A binder for this site has to cover a chemically mixed surface, where aromatic and aliphatic side chains on β-strands lie among lysines, an arginine and the polar backbone of a loop. Burying nonpolar groups generally pays, but burying a polar group without a partner carries a cost. The target was a carbohydrate-binding family 9-like protein from Ruthenibacterium lactatiformans, possibly a single domain of it, and the binder was a 67-residue minibinder. All structures were predictions, and every effect on binding was computed from their interfaces rather than measured.

Target sequence: MSSTKWTQIFNIGQYPWGGQYRPRAFAVARATETTLEIILWCEEPFVTPACKKANGPVYLDSCLEAFVMFYPQYTEGYINFEMNALGTLLLQFGEGRHDRRFLRPGTDALFPKVVPFQAARKWGVKLEVPFLFAQKIYGLAETVNIRNIRANFYKCGDCPGKEHYACWIPPQTTEPDFHRPESFQRIL

Starting binder: MTVEERLQRAAMHATAIDAMLLAEAIQHIRENPSLDSLEEFVREKMADYPEALELALRAIRETREDQ

Predicted complex (target, then binder):
């Protein structure tokens, strides 16, 4: 399979739960023969995040997130990738908010990579997820079919006075809840 | 080849920050289909990013040469 082009910009611009602080945020995605690549960025000045530990509470910082369902034809299981401006990565796998397991960073070349970047009044991350990593996490023999991938993208932060929860596709909930796989859409 | 297609090819091989900047240029030309408007946009937004700017200006120049 050859590489795809970058998608159109996915606008992480829906604030279904309100709030005054609403930085603009965006994502694009593509697939290579081996890897799902996602670039997320936001129009928010860089502030050094407090969380520097893998699988730590990056959502307490300003955070860009991709929730990705690699095998929607078989399971509602998805991997949540949550990243702050240093590229600190929290990731879990499960079928809902409460039945999730953390995925440990290893020395494995297949573990997802996060490359942070900054620009004037912007910061972002490039996330690279090998399809073989996803296949291993799901425990499936079938290779990922990129046309089936479903995802949603989010921007959040819990800093006092700057609390925010933005979505590409807004879940139908009364309180902030990003763990709504029914809201995920095809991206490729 | 359209200017959008040239920008896409450049973005596929660029660093993350240059790919992001080129994606913004692609969005601009979709919303404002004018090469002059695109050139103004990239010169303003990529002023501090010479690699992205050169990739974008090359795409614009090559598109103009084909027209």
């Amino acid at each position: 399979m050859s590489s795809t082009k970058w998608t159109q910009i996915f606008n992480i611009g829906q604030y279904p739960w309100g709030g005054q602080y609403r930085p603009r945020a965006f994502a694009v995605a593509r697939a290579t023969e081996t890897t799902l690549e996602i670039i997320l960025w936001c129009e928010e000045p860089f502030v050094t995040p407090a969380c520097k530990k893998a699988n730590g509470p990056v959502y307490l910082d300003s955070c860009l997130e991709a929730f990705v369902m690699f095998y929607p034809q078989y399971t509602e299981g998805y991997i949540n990738f949550e990243m702050n401006a240093l590229g600190t990565l929290l990731l879990q796998f499960g079928e809902g908010r409460h039945d999730r397991r953390f995925l440990r960073p290893g020395t494995d070349a297949l573990f997802p990579k996060v490359v942070p970047f900054q620009a004037a009044r912007k910061w972002g991350v490039k996330l690279e997820v090998p399809f073989l990593f996803a296949q291993k996490i799901y425990g499936l023999a079938e290779t990922v079919n990129i046309r089936n991938i479903r995802a949603n993208f989010y921007k959040c932060g819990d800093c006092p006075g700057k609390e925010h929860y933005a979505c590409w596709i807004p879940p139908q909930t009364t309180e902030p809840d990003f763990h709504r796989p029914e809201s995920f859409q095809r991206i490729l | 080849m359209t200017v959008e297609e040239r920008l896409q090819r450049a973005a596929m091989h660029a660093t993350a920050i240059d790919a992001m900047l080129l994606a913004e240029a692609i969005q601009h030309i979709r919303e404002n289909p004018s090469l002059d408007s695109l050139e103004e946009f990239v010169r303003e937004k990529m002023a501090d990013y010479p690699e992205a700017l050169e990739l974008a200006l090359r795409a614009i120049r090559e598109t103009r040469e084909d027209q």

Each trial made one or two substitutions in the template, meaning the best design up to that point.

## Trial 1: A16P and Q27K

The helix 2 substitutions A16P and Q27K were together computed to be strongly unfavorable. In the template, A16 lay against target F117 and K126, and Q27 against target I9. The variant could not be placed reliably on the target. Proline lacks a backbone NH and can distort a helix, while lysine would bring a charge beside a nonpolar side chain, so either could have been responsible.

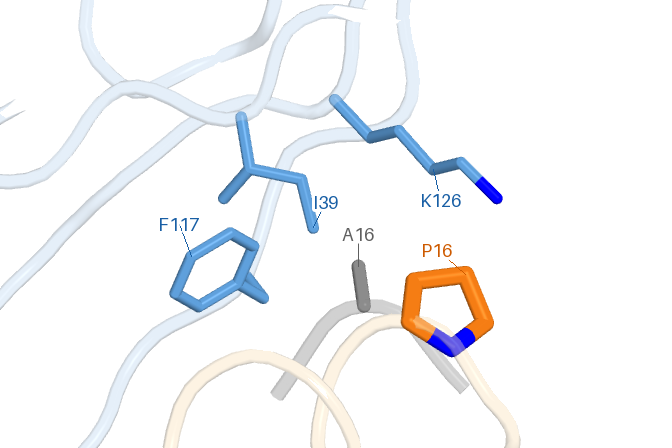
A16P near target I39, F117 and K126, with the variant laid onto the template's pose, the old side chain gray, the new one orange and target residues blue. The close-ups each come from a single predicted structure, whose polar contacts are dashed; some don't hold up in repeat predictions, and the text doesn't count them.

## Trial 2: E24I and R30E

Pairing E24I with R30E, both in binder helix 2, was expected to hurt badly. E24 had made a hydrogen bond to target W41 and a salt bridge with target K122, despite the like charge of target E43 nearby. Binder R30 had only grazed target Q8. No dependable complex emerged. Isoleucine can make neither of glutamate's polar bonds, although the charge reversal may also have contributed.

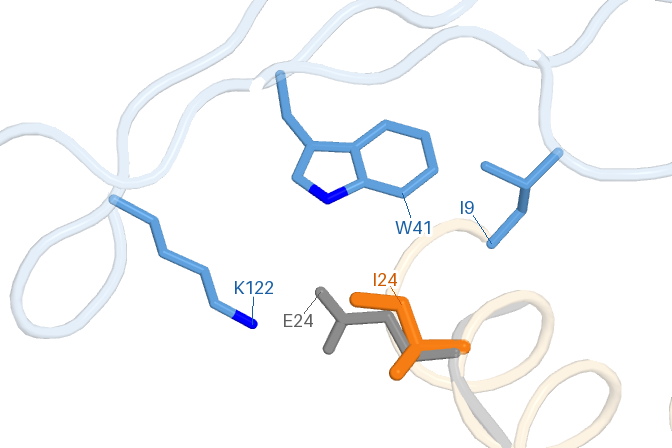
E24I beside target I9, W41 and K122, with the variant laid onto the template's pose.

## Trial 3: E5Y and M12R

In helix 1, the combination of E5Y and M12R was computed to be unfavorable. Y5 rested against target K5, which E5 had scarcely reached. R12 gave up methionine's side-chain contact with target R30, and its backbone hydrogen-bonded to that residue instead. Bringing two arginines together may have been costly, but the tyrosine's effect could not be separated out.

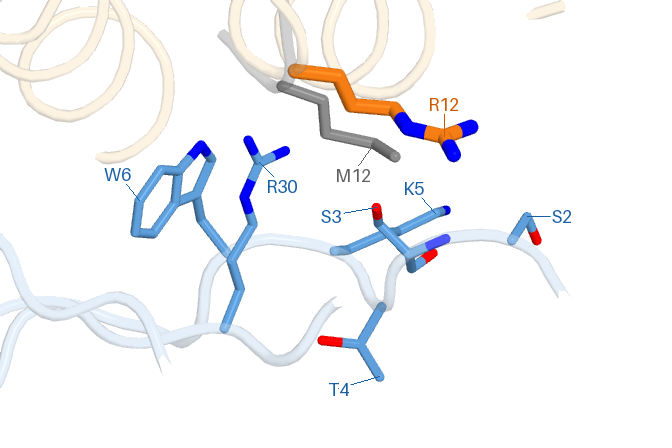
M12R among target S2, S3, T4, K5, W6 and R30.

## Trial 4: M12Q and I17A

M12Q in helix 1 and I17A in helix 2 were jointly expected to help. Q12 kept the contact with target R30 and added a hydrogen bond to it from the binder backbone. A17 still met target F117 but no longer reached A119, as isoleucine had. A neutral polar side chain may suit the arginine's surroundings, and the smaller alanine may have let the helix settle. Neither was tested alone, and both entered the template.

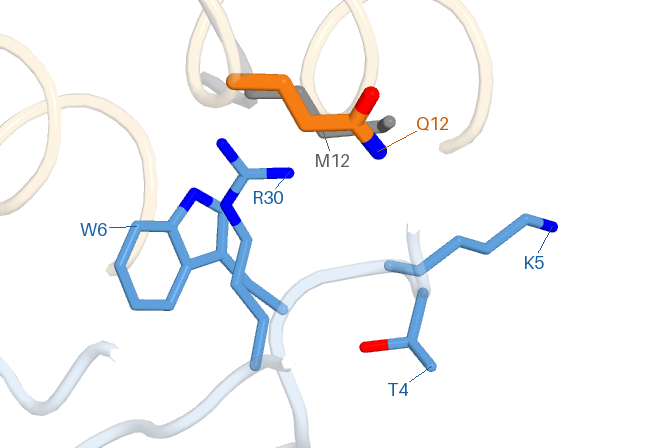
M12Q with target T4, K5, W6 and R30.

## Trial 5: Q27V and R30L

A large predicted setback followed Q27V and R30L in binder helix 2. Q27 had leaned on target I9 and binder R30 on target Q8, whereas the variant's position on the target was uncertain. Two long polar side chains had become shorter and nonpolar, which perhaps suited this edge of the site poorly. Valine is also a weak helix former.

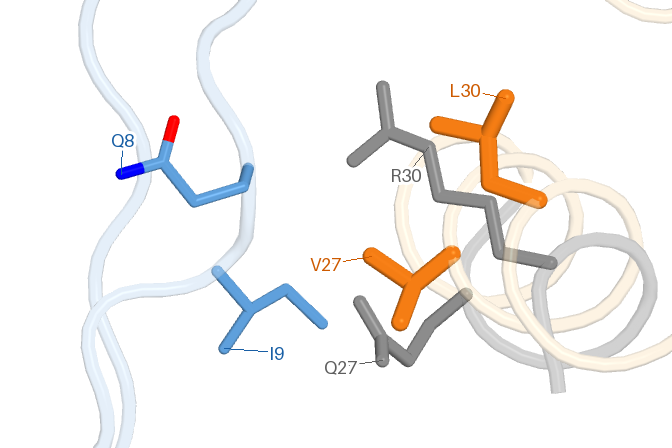
Q27V and R30L near target Q8 and I9.

## Trial 6: A16F

On its own, A16F in helix 2 was computed to be highly unfavorable. Alanine's methyl group had fitted against target F117 and K126, and with phenylalanine no credible binding arrangement was found. An aromatic partner for F117 can look attractive, but the helix probably sat too close to the strands to admit a ring.

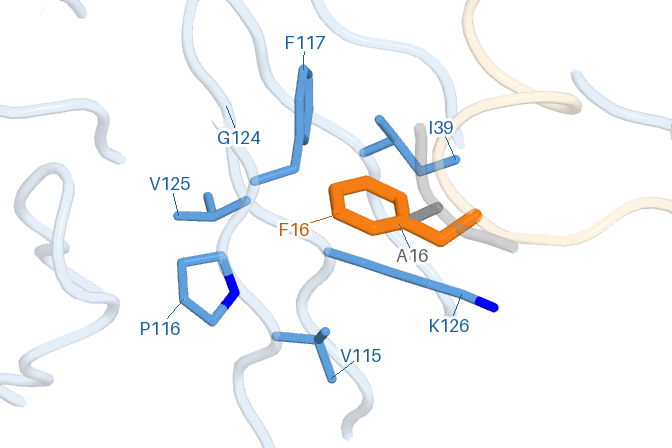
A16F among target I39, V115, P116, F117, G124, V125 and K126.

## Trial 7: E24M

The single substitution E24M in helix 2 was expected to hurt greatly. Glutamate had lain against target W41, hydrogen-bonded to it and paired with target K122. Methionine only brushed target I9 and W41. This suggested that the carboxylate's bonds outweighed any repulsion from target E43, and that a flexible nonpolar chain could not replace them.

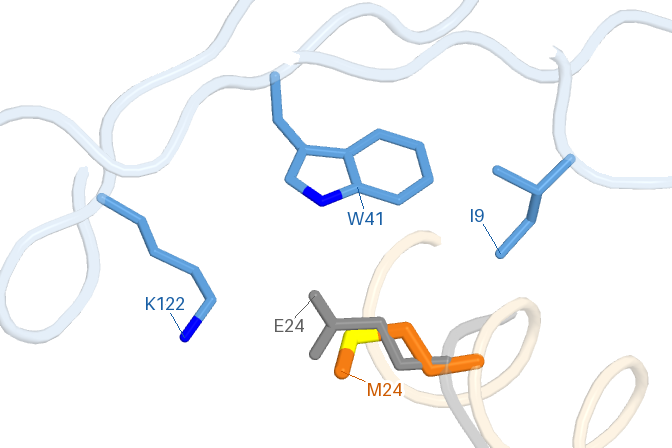
E24M beside target I9, W41 and K122.

## Trial 8: A23L

A23L, also in helix 2, was computed to be favorable. Alanine had been at the limit of contact with target I9, V28 and W41, while leucine nestled against target W6 and V28. It apparently filled a vacant nonpolar space, using a side chain well suited to a helix. L23 was carried forward.

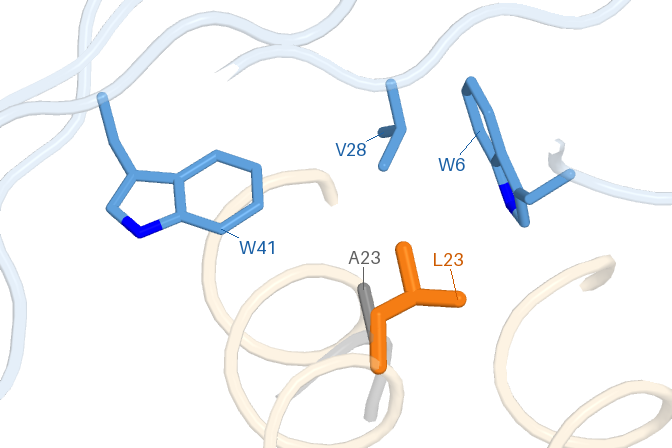
A23L with target W6, V28 and W41.

## Trial 9: A11L and E24S

Combining A11L in helix 1 with E24S in helix 2 was expected to hurt severely. L11 touched target W6, but the hydrogen bond from the backbone at position 11 to that residue disappeared. S24 made only marginal contact with target W41 and K122, losing both polar bonds, presumably because serine is short and uncharged. Binder Q8 also lost its contact with target K5 and its hydrogen bond to the W6 backbone, and L23 shifted from W6 toward W41. Both helices seemed to have been disturbed.

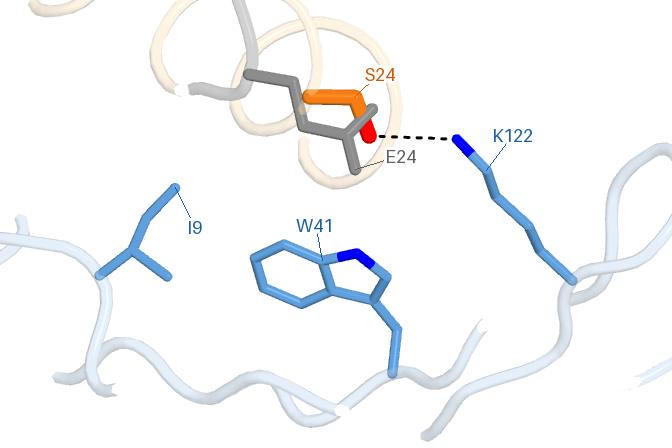
E24S beside target I9, W41 and K122.

## Trial 10: Q8N

Shortening binder Q8 in helix 1 to asparagine, Q8N, was computed to be favorable. Like glutamine, N8 lay against target K5 and W6 and hydrogen-bonded to the W6 backbone. Nearby, Q12 traded its backbone hydrogen bond to target R30 for close contact with that residue. These changes did not clearly explain the gain, though a shorter amide has less flexibility to lose on binding. N8 joined the template.

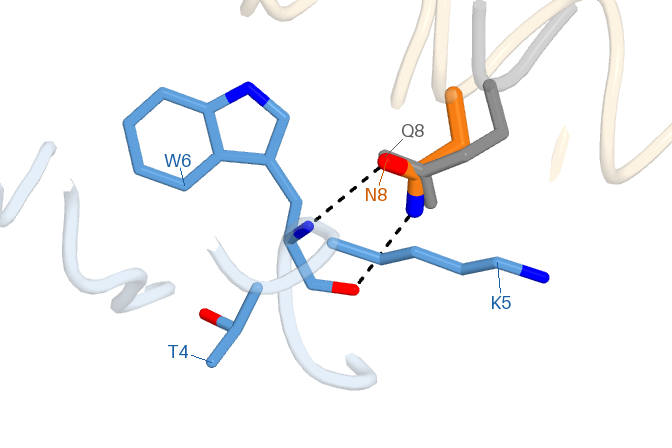
Q8N against target T4, K5 and W6.

## Trial 11: M20V and L23F

Together, M20V and L23F in helix 2 were computed to be very unfavorable. M20 had spanned target W41, F117, A119 and K122, and valine kept all but A119. F23 added target I9 and W41 to leucine's partners, and Q12 regained its backbone hydrogen bond to target R30. However, N8 lost touch with target K5, and E24 lost its hydrogen bond to W41. The ring may have crowded the interface, or valine may have underfilled it. A wider set of contacts at one position did not ensure a better design.

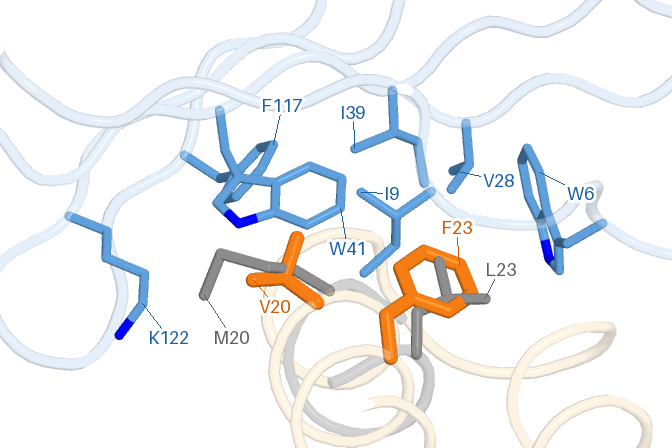
M20V and L23F among target W6, I9, V28, I39, W41, F117 and K122.

## Trial 12: Q12M and A16L

Restoring methionine in helix 1 with Q12M, alongside A16L in helix 2, was expected to hurt substantially. In the template, Q12 touched and hydrogen-bonded to target R30, and A16 met target F117 and K126. The variant gave no trustworthy complex. Since methionine had been compatible with the starting complex, crowding by leucine was the likelier cause, consistent with A16F.

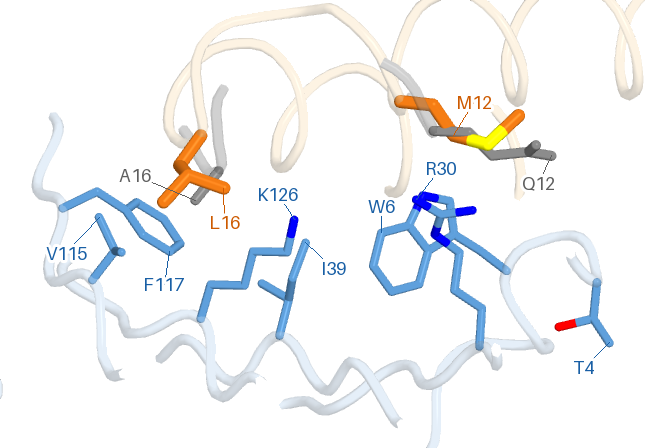
A16L and Q12M with target T4, W6, R30, I39, V115, F117 and K126.

## Trial 13: N8L

N8L in helix 1 was computed to be unfavorable. Leucine stayed against target K5 but lost the contact with W6 and the hydrogen bond to its backbone. Q12 moved away from target R30, touching K5 and bonding to the backbones of target T4 and W6, without making up the difference. Leucine is close to asparagine in size, so the missing amide was the probable reason.

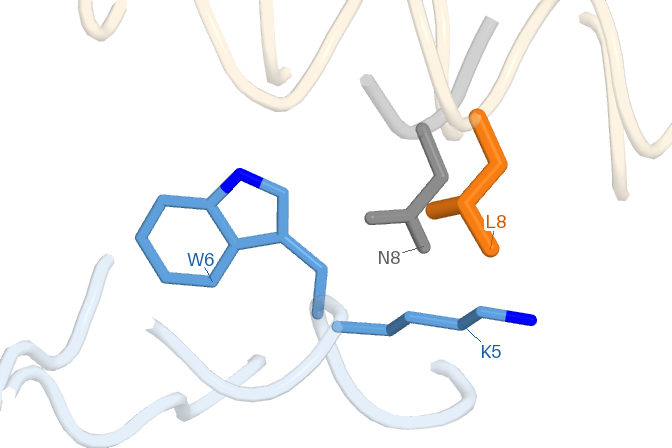
N8L beside target K5 and W6.

## Trial 14: A11H

The prediction for A11H in helix 1 was sharply unfavorable. The backbone of A11 had hydrogen-bonded to target W6, and with histidine the binder's placement became unreliable. Such a bond requires the main chain to approach closely, which a bulky ring may have prevented.

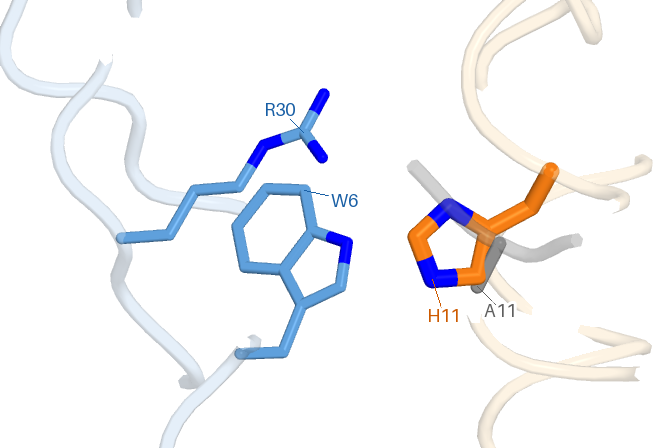
A11H near target W6 and R30.

## Trial 15: A11L

Tried alone, A11L was expected to hurt considerably. Leucine made contact with target W6 at the expense of alanine's backbone hydrogen bond, and N8 lost its hold on target K5 and W6, including its own hydrogen bond. The larger side chain seemed to wedge helix 1 away from the loop. This substitution could therefore have accounted for the outcome of trial 9 even without E24S.

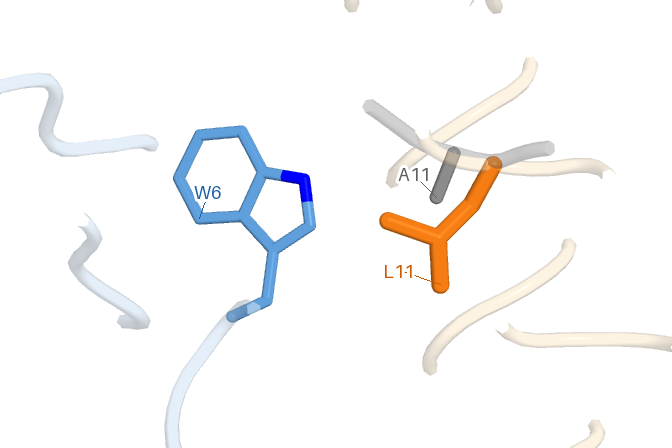
A11L against target W6.

## What the target wants

The best design was the template from trial 10, which carried Q8N, M12Q, I17A and A23L. It was computed to be far more favorable than the start, and its interface was predicted with confidence.

Final binder: MTVEERLNRAAQHATAADAMLLLEAIQHIRENPSLDSLEEFVREKMADYPEALELALRAIRETREDQ

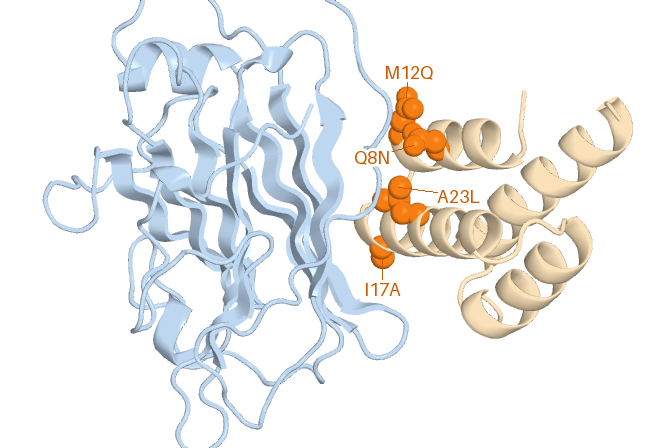
The whole final complex, with the target pale blue, the binder pale orange and side chains that differ from the start as orange spheres.

On helix 1, the predictions favored a short amide at position 8 to bond with the target W6 backbone, and alanine at 11, where the binder's own backbone met W6. Glutamine at 12, facing target R30, was favored in combination with alanine at 17.

On helix 2, they favored alanine at 16 against target F117 and K126, leucine at 23 against W6 and V28, and glutamate at 24 to engage W41 and K122. Binder M20 bridged target W41, F117, A119 and K122, though it was never replaced alone. The untested binder loop residue Y49 lay against target A119 and A120 and hydrogen-bonded to the A120 backbone.

The predictions argued against bulk at 11 or 16 and against nonpolar replacements at 8 or 24. Changes at binder positions 27 and 30, and phenylalanine at 23, fared poorly but only appeared in pairs. Overall, the models favored adding nonpolar bulk only where there was room, while preserving the polar bonds around it.